# Designing a nanobody against a Runella LytTR-type domain

The target is an HTH LytTR-type domain-containing protein from Runella sp.

Target sequence: MIALTQPNLPAFTQLSLLGGHVRIDFCDIVFIEGQGNYTKFHTREGQRILTSKSLSFYRETLPAEFLRVHKSYFVNSLFIKALDKEVVLLTNEVSIPVSRRRRREIKLQTSLQKI

Starting nanobody, numbered sequentially along the chain: QVQLVESGGGLVQAGGSLRLSCAVSGRITSDDSVGWFRQAPGKEREFVATIVLLNDYTLYADSVKGRFTISRDTAKNMVFLQMNSLKIEDTALYYCAVSRELIYDAPPPPSVYDYWGQGTQVTVSS

A model of the two together, with the target as the first chain:
């Protein structure tokens, strides 16, 4: 049994919806897409979960593994297959555009995770 | 591809009840949500209710809470809208719709739904 909570972990290890009635482990979320006032969470199993909060609402609750690659996207760095100048290729074969401004930050973070 | 056929609309007196049915055919999975929307003349299409097929979680518009119930019959791929205590304001063309998204949080806009039926008319008279 692994301890469920620790003081030095992010406050949230799960996406919690509806006061906790629906919980999705962040390690199962591949990428997050913002569209207007809504956010879509894309899971490892191909599910698409819609919430009525904007992408910026989740910024403070997302674990450090989630990288802001574009104004409309966070990607889970654990699922990055390759990084190009203009796209991030994910392990599920989805390509996510990478903004010019964020390219440097992504390179630093992904090289620290690649060995 | 998904096809949707609504039925059960008609004329009903205020305070009465009516049950709408939506027959869903084609590719549908537990990762989908099925909803009801309505459109009164001169108004935009309005969310009524939705159900997540994975776990039967339901979400209702505030204007229908406690009066309308969305449910389904898994074996027959049918989704229902039981409408009780009907008001004149409930008069509208009612649409069944399918979304490929799991919808748990706050009323979704119509753009979230990818497939639509042709609608069934509900008219509530005094």
């Amino acid at each position: 049994m692994i301890a469920l909570t620790q003081p030095n972990l992010p406050a949230f290890t799960q996406l919690s919806l509806l006061g906790g009635h629906v919980r999705i482990d962040f390690c199962d979320i591949v990428f997050i897409e913002g569209q207007g006032n809504y956010t879509k969470f894309h899971t490892r199993e191909g599910q698409r979960i819609l919430t009525s909060k904007s992408l910026s609402f989740y910024r403070e609750t997302l674990p450090a593994e989630f990288l802001r690659v574009h104004k409309s996207y966070f990607v889970n760095s654990l699922f990055i297959k390759a990084l190009d100048k203009e796209v991030v290729l994910l392990t599920n074969e989805v390509s996510i555009p990478v903004s010019r401004r964020r390219r440097r930050e992504i390179k630093l973070q992904t090289s620290l995770q690649k060995i | 591809q998904v096809q949707l056929v609504e039925s059960g609309g008609g004329l009903v007196q205020a305070g009465g009840s009516l049950r709408l049915s939506c027959a869903v055919s084609g590719r549908i999975t537990s990762d989908d949500s099925v909803g009801w929307f309505r459109q009164a003349p001169g108004k935009e299409r309005e969310f009524v209710a939705t159900i997540v097929l994975l776990n039967d979680y339901t979400l209702y518009a505030d204007s229908v809470k406690g009066r309308f119930t969305i449910s389904r019959d898994t074996a027959k791929n049918m989704v229902f809208l039981q409408m009780n205590s009907l008001k004149i304001e409930d008069t509208a063309l009612y649409y069944c719709a399918v979304s490929r998204e799991l919808i748990y949080d706050a009323p979704p806009p119509p753009s979230v739904y990818d497939y639509w039926g042709q609608g069934t008319q509900v008219t509530v008279s005094s």

Every structure and effect on binding described here is a computed prediction, not a measurement.

## Round 1: Arg100→Gln, Pro108→Glu

In the binder's CDR3 loop, Arg100 lies against the like-charged target Arg48, while Pro108 grazes target Leu50. What happens with glutamine and glutamate in their places?

Result: The variant ranks lower, so the starting design remains the current lead. Gln100 keeps the backbone hydrogen bond to target Arg48, but Glu108 finds no steady partner and binder Asp105 leaves target Thr51. Lost packing may outweigh the relief from repulsion.

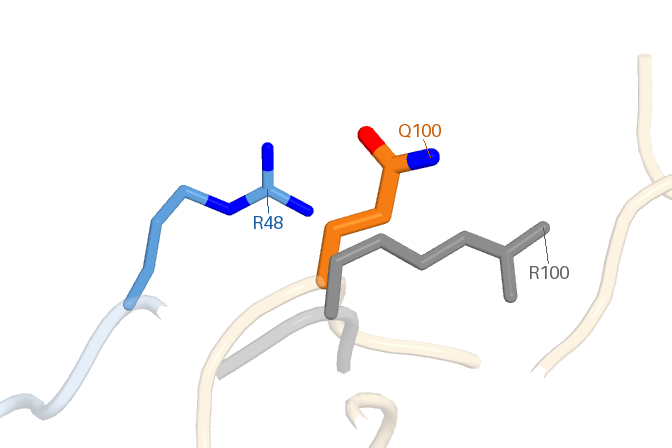
Arg100→Gln beside target Arg48, with the old side chain gray, the new one orange and target residues blue. In every panel, a dashed line is a polar contact in that particular model; the description keeps to bonds found in a majority of the models.

## Round 2: Tyr57→Glu, Leu102→Val

Tyr57, in CDR2, rests on target Leu18. Binder Leu102 touches target Gln47 and Ile49 and pairs backbones with Arg48 and Leu50. How do glutamate and valine compare?

Result: Together they are expected to hurt. Glu57 adds contacts with target His21 and Val22, while Val102 keeps the backbone pairing but loses Gln47. The shorter side chain, or a charge beside hydrophobic residues, could be responsible.

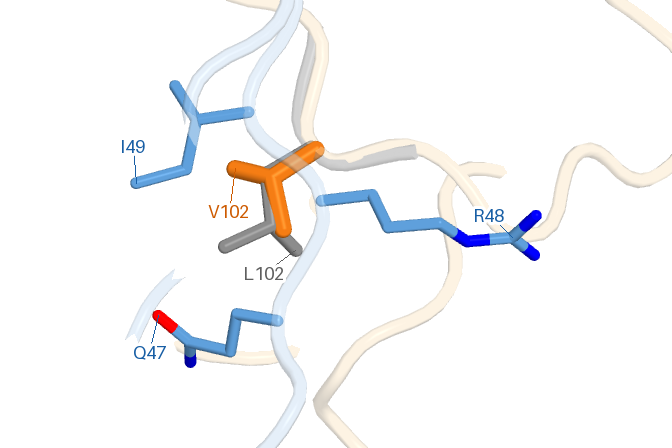
Leu102→Val with target Gln47, Arg48 and Ile49.

## Round 3: Asp31→Asn, Arg100→Gln, Glu101→Trp, Tyr113→Phe

Asp31, in CDR1, hydrogen-bonds to target Gln47. In CDR3, Arg100 meets target Arg48, Glu101 forms a salt bridge with target Lys40, and Tyr113 has no steady contact. What follows when all four become less polar?

Result: This design ranks higher and becomes the current lead. Trp101 spreads across target Lys40, His42, Arg48, Ile49 and Leu50, and Gln100 meets Arg48 without repulsion. Asn31 only brushes the target, and Phe113 stays clear. The broad tryptophan ring plausibly repays the lost salt bridge, though no mutation is isolated.

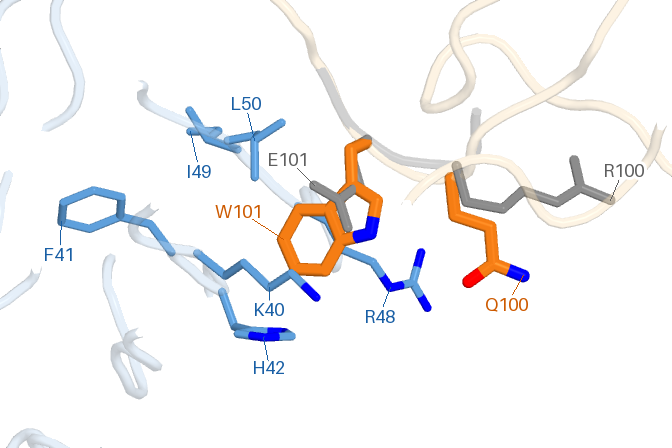
Glu101→Trp and Arg100→Gln near target Lys40, His42, Arg48 and Leu50.

## Round 4: Tyr57→Asp, Trp101→Gly, Pro109→Leu, Val112→Phe

Binder Tyr57 touches target Leu18, Pro109 touches target Tyr38, and Trp101 and Val112 share target Leu50. How does this set fare?

Result: It ranks far lower, with no reliable binding pose. Removing the tryptophan ring is a plausible cause, but the other mutations may contribute.

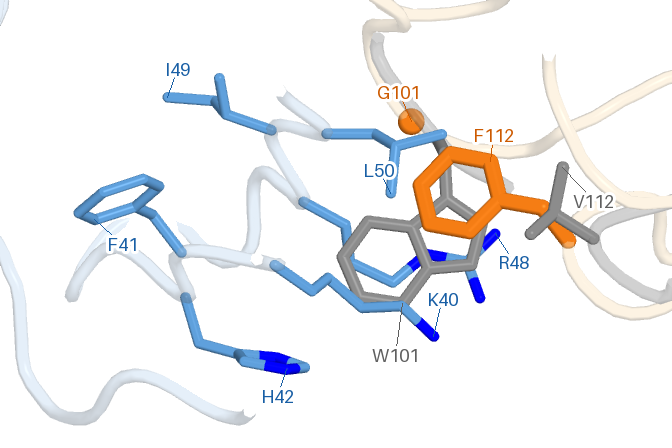
Trp101→Gly and Val112→Phe near target Lys40, His42, Arg48 and Leu50.

## Round 5: Pro108→Glu

Pro108 lightly touches target Tyr38 and Leu50. What does glutamate do on its own?

Result: It is expected to hurt greatly. Glu108 makes the same faint contacts, while binder Tyr104 loses target Leu17 and binder Gln100 gains a backbone hydrogen bond. These shifts hardly explain so large a drop.

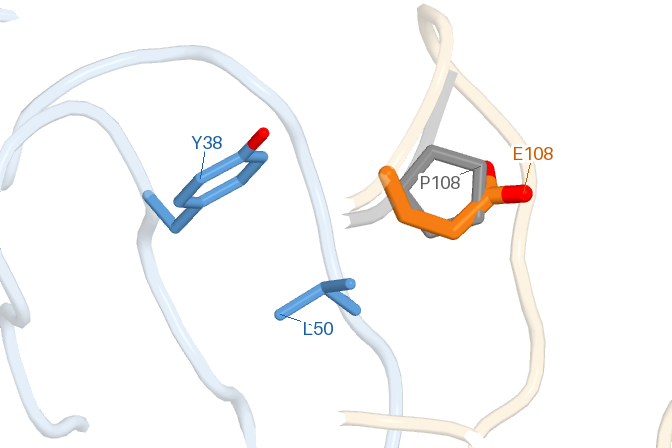
Pro108→Glu beside target Tyr38 and Leu50.

## Round 6: Pro107→Thr, Pro109→Leu

Both prolines meet target Tyr38, Pro107 through a backbone hydrogen bond and Pro109 through packing. What if both are replaced?

Result: The pair ranks lower. Both new residues make backbone hydrogen bonds to Tyr38, yet binder Tyr104 again loses target Leu17. Proline restricts the backbone, so the loop may be settling differently.

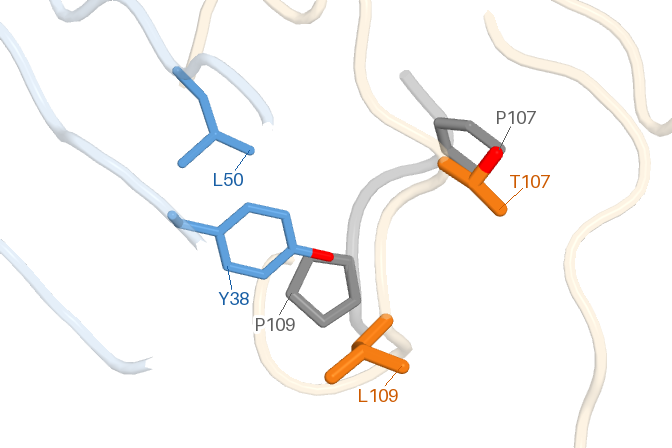
Pro109→Leu and Pro107→Thr with target Tyr38 and Leu50.

## Round 7: Tyr57→Leu

Tyr57 lies against target Leu18. How does a smaller, purely hydrophobic side chain compare?

Result: Leucine is expected to help and joins the current lead. It only skims target Leu18 and Val22, so added contact is not the explanation. It may simply fit this nonpolar patch more easily.

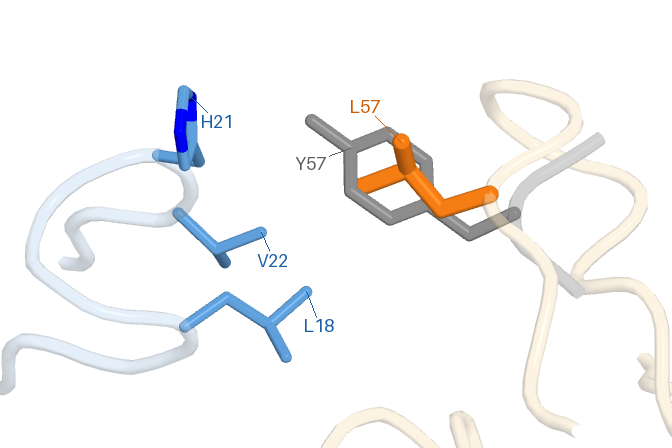
Tyr57→Leu near target Leu18, His21 and Val22.

## Round 8: Tyr104→Leu

In CDR3, Tyr104 covers target Leu17, Leu18 and Val22. What does the same substitution do here?

Result: This variant ranks lower. Leu104 keeps target Leu18 and Val22 and reaches Ile49, but gives up Leu17. The aromatic ring probably spans the patch better.

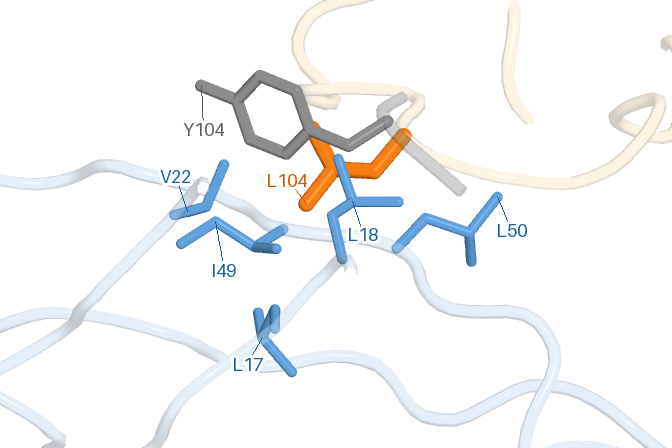
Tyr104→Leu among target Leu17, Leu18, Val22 and Ile49.

## Round 9: Tyr104→Trp, Pro108→Ile, Pro109→Ile, Val112→Ile

Tyr104 occupies the patch around target Leu17, while binder Pro108, Pro109 and Val112 line target Tyr38 and Leu50. What comes of more hydrophobic bulk?

Result: The design ranks far lower and cannot be placed confidently on the target. Crowding or an altered loop shape might be why.

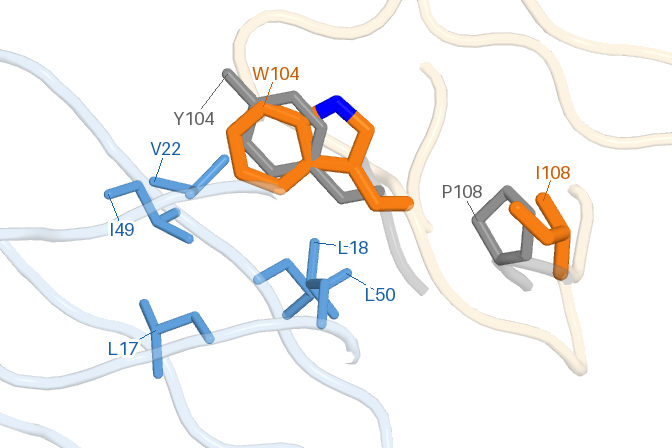
Tyr104→Trp and Pro108→Ile with target Leu17, Leu18, Val22 and Leu50.

## Round 10: Leu54→Pro, Leu57→Ile, Leu102→Asp, Ile103→Leu

Binder Leu54, Leu57 and Ile103 graze target Gln47, Leu18 and Leu50, respectively, and Leu102 sits on target Gln47 and Ile49. Which way does this combination move the ranking?

Result: Far lower. Pro54 loses contact, although Asp102 keeps the backbone pairing and hydrogen-bonds to Gln47, and Leu103 presses on Leu50. A charge against hydrophobic Ile49 may be costly, as may a proline in CDR2.

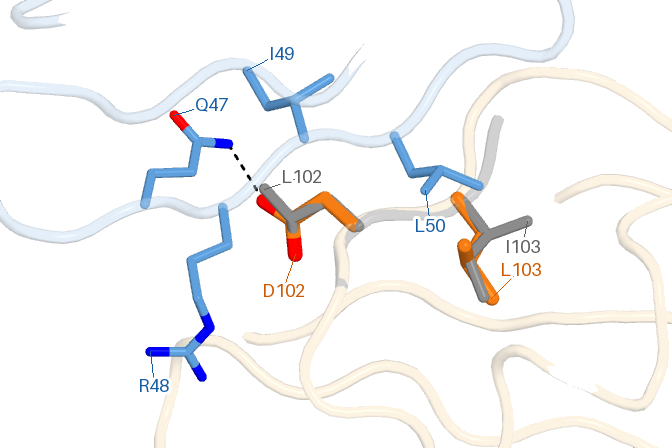
Leu102→Asp and Ile103→Leu along target Gln47 to Leu50.

## Round 11: Asn31→Gln, Asp105→Tyr

Asn31 brushes target Gln47, while Asp105 touches target Thr51 and hydrogen-bonds to target Ser52. What do larger side chains bring?

Result: They are expected to hurt badly, and no dependable pose emerges. Tyrosine probably cannot reproduce aspartate's compact hydrogen bonding.

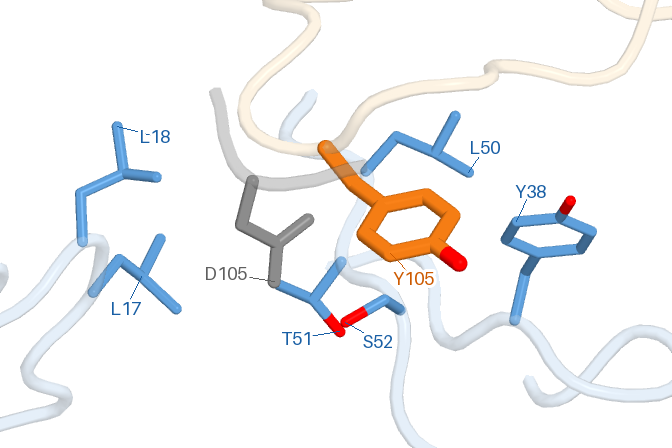
Asp105→Tyr near target Leu17, Leu18, Thr51 and Ser52.

## Round 12: Asn31→Ser, Gln100→Arg, Asp105→Glu, Pro109→Thr

These binder residues meet target Gln47, Arg48, Ser52 and Tyr38, respectively. How do the polar replacements perform?

Result: They rank far lower. Glu105 trades target Thr51 and Ser52 for Leu17 and Leu18, Arg100 again brings positive charge near target Arg48, and Thr109 swaps packing for a backbone hydrogen bond. Any of these could contribute.

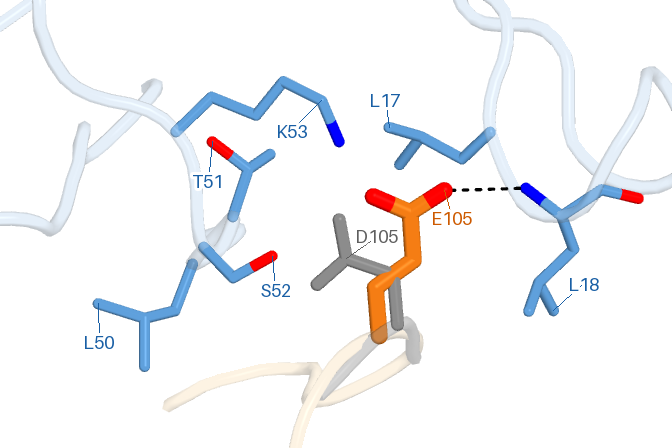
Asp105→Glu with target Leu17, Leu18, Thr51, Ser52 and Lys53.

## Round 13: Leu54→Val, Leu57→Ile, Tyr104→Arg, Asp105→Tyr

Both leucines touch the target lightly, Tyr104 covers its hydrophobic patch, and Asp105 bonds to its Ser52. What happens when all four change?

Result: A much lower ranking follows, without a trustworthy pose. Charge on the hydrophobic patch and the loss of aspartate are both suspects.

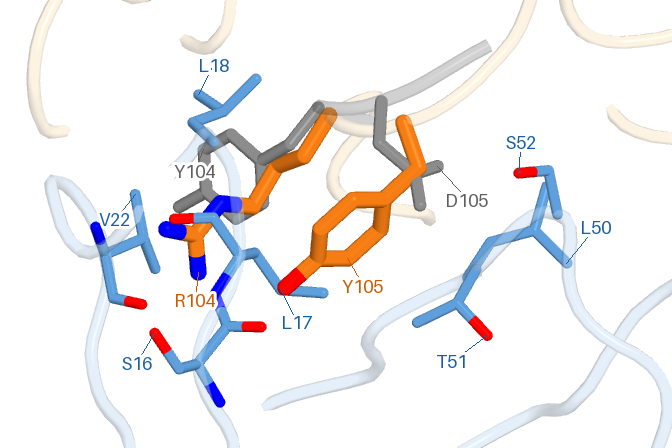
Asp105→Tyr and Tyr104→Arg, overlaid on the earlier design's pose, near target Leu17, Leu18, Val22 and Ser52.

## Round 14: Ile103→Tyr

Ile103 just reaches target Leu50. What does an aromatic ring do here?

Result: It is expected to hurt severely. Tyr103 lies more fully against Leu50, but neighboring binder Leu102 loses target Ile49, suggesting that the bulk disturbs the fit along the target strand.

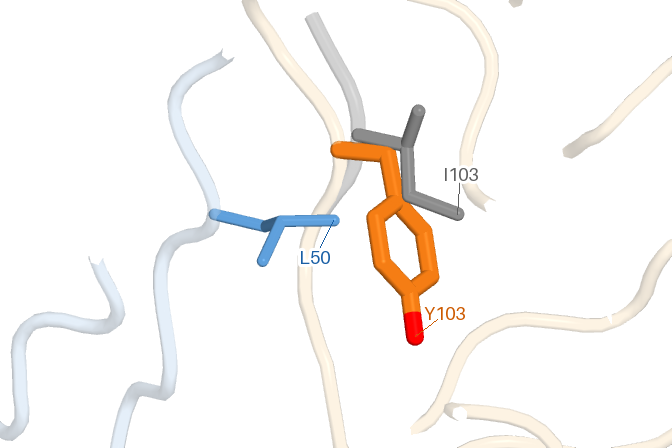
Ile103→Tyr beside target Leu50.

## Round 15: Pro108→Glu, Pro109→Gly

Pro108 skims target Tyr38 and Leu50, and Pro109 leans on the same tyrosine. How does glutamate fare with glycine next to it?

Result: The pair ranks higher and is carried forward. Glu108 hydrogen-bonds to target Asn37 and, through the backbone, to Tyr38, while binder Leu57, Leu102 and Tyr104 gain packing. Since glutamate alone ranks far lower on an earlier lead, flexible glycine may be what lets it reach Asn37. Glycine alone is untested.

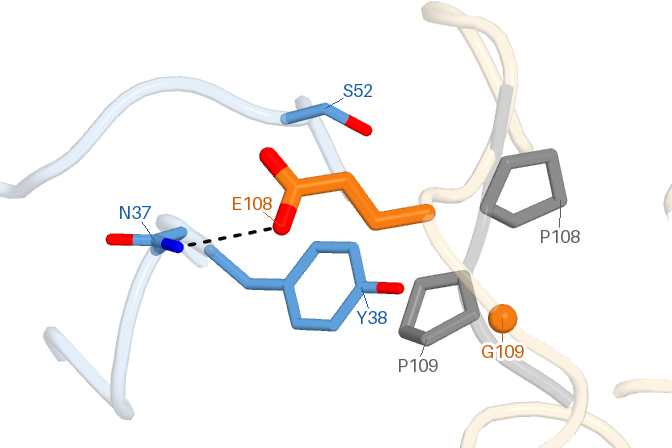
Pro108→Glu and Pro109→Gly near target Asn37, Tyr38 and Ser52, with the old binder overlaid on the new pose.

## The final design

The best design combines rounds 3, 7 and 15. It ranks far higher than the start, with a confidently predicted interface.

Final sequence: QVQLVESGGGLVQAGGSLRLSCAVSGRITSNDSVGWFRQAPGKEREFVATIVLLNDLTLYADSVKGRFTISRDTAKNMVFLQMNSLKIEDTALYYCAVSQWLIYDAPEGPSVFDYWGQGTQVTVSS

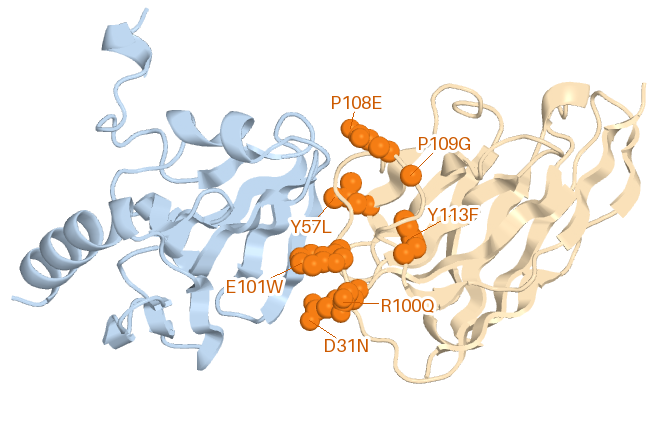
The final complex, with the target pale blue, the binder pale orange and side chains that differ from the start as orange spheres.

## What this target wants

The predictions favor a CDR3 whose backbone, at Leu102 and Tyr104, pairs with the target strand running from Arg48 to Leu50. They favor neutral Gln100 beside target Arg48, broad Trp101 across target Lys40 and His42, aliphatic Leu102 and Ile103, and Tyr104 over target Leu17, Leu18 and Val22, with binder Leu57 alongside.

Polar contacts complete the modelled interface: short, acidic Asp105 meets target Ser52 and Lys53, binder Asp32 meets target Arg48, and binder Glu108, followed by glycine, reaches target Asn37.

Single mutations argue against tyrosine at binder position 103, leucine at 104, and glutamate at 108 while Pro109 remains. Combinations argue, less directly, against charge at 102 or 104, larger residues at 105, and stripping the side chain from 101.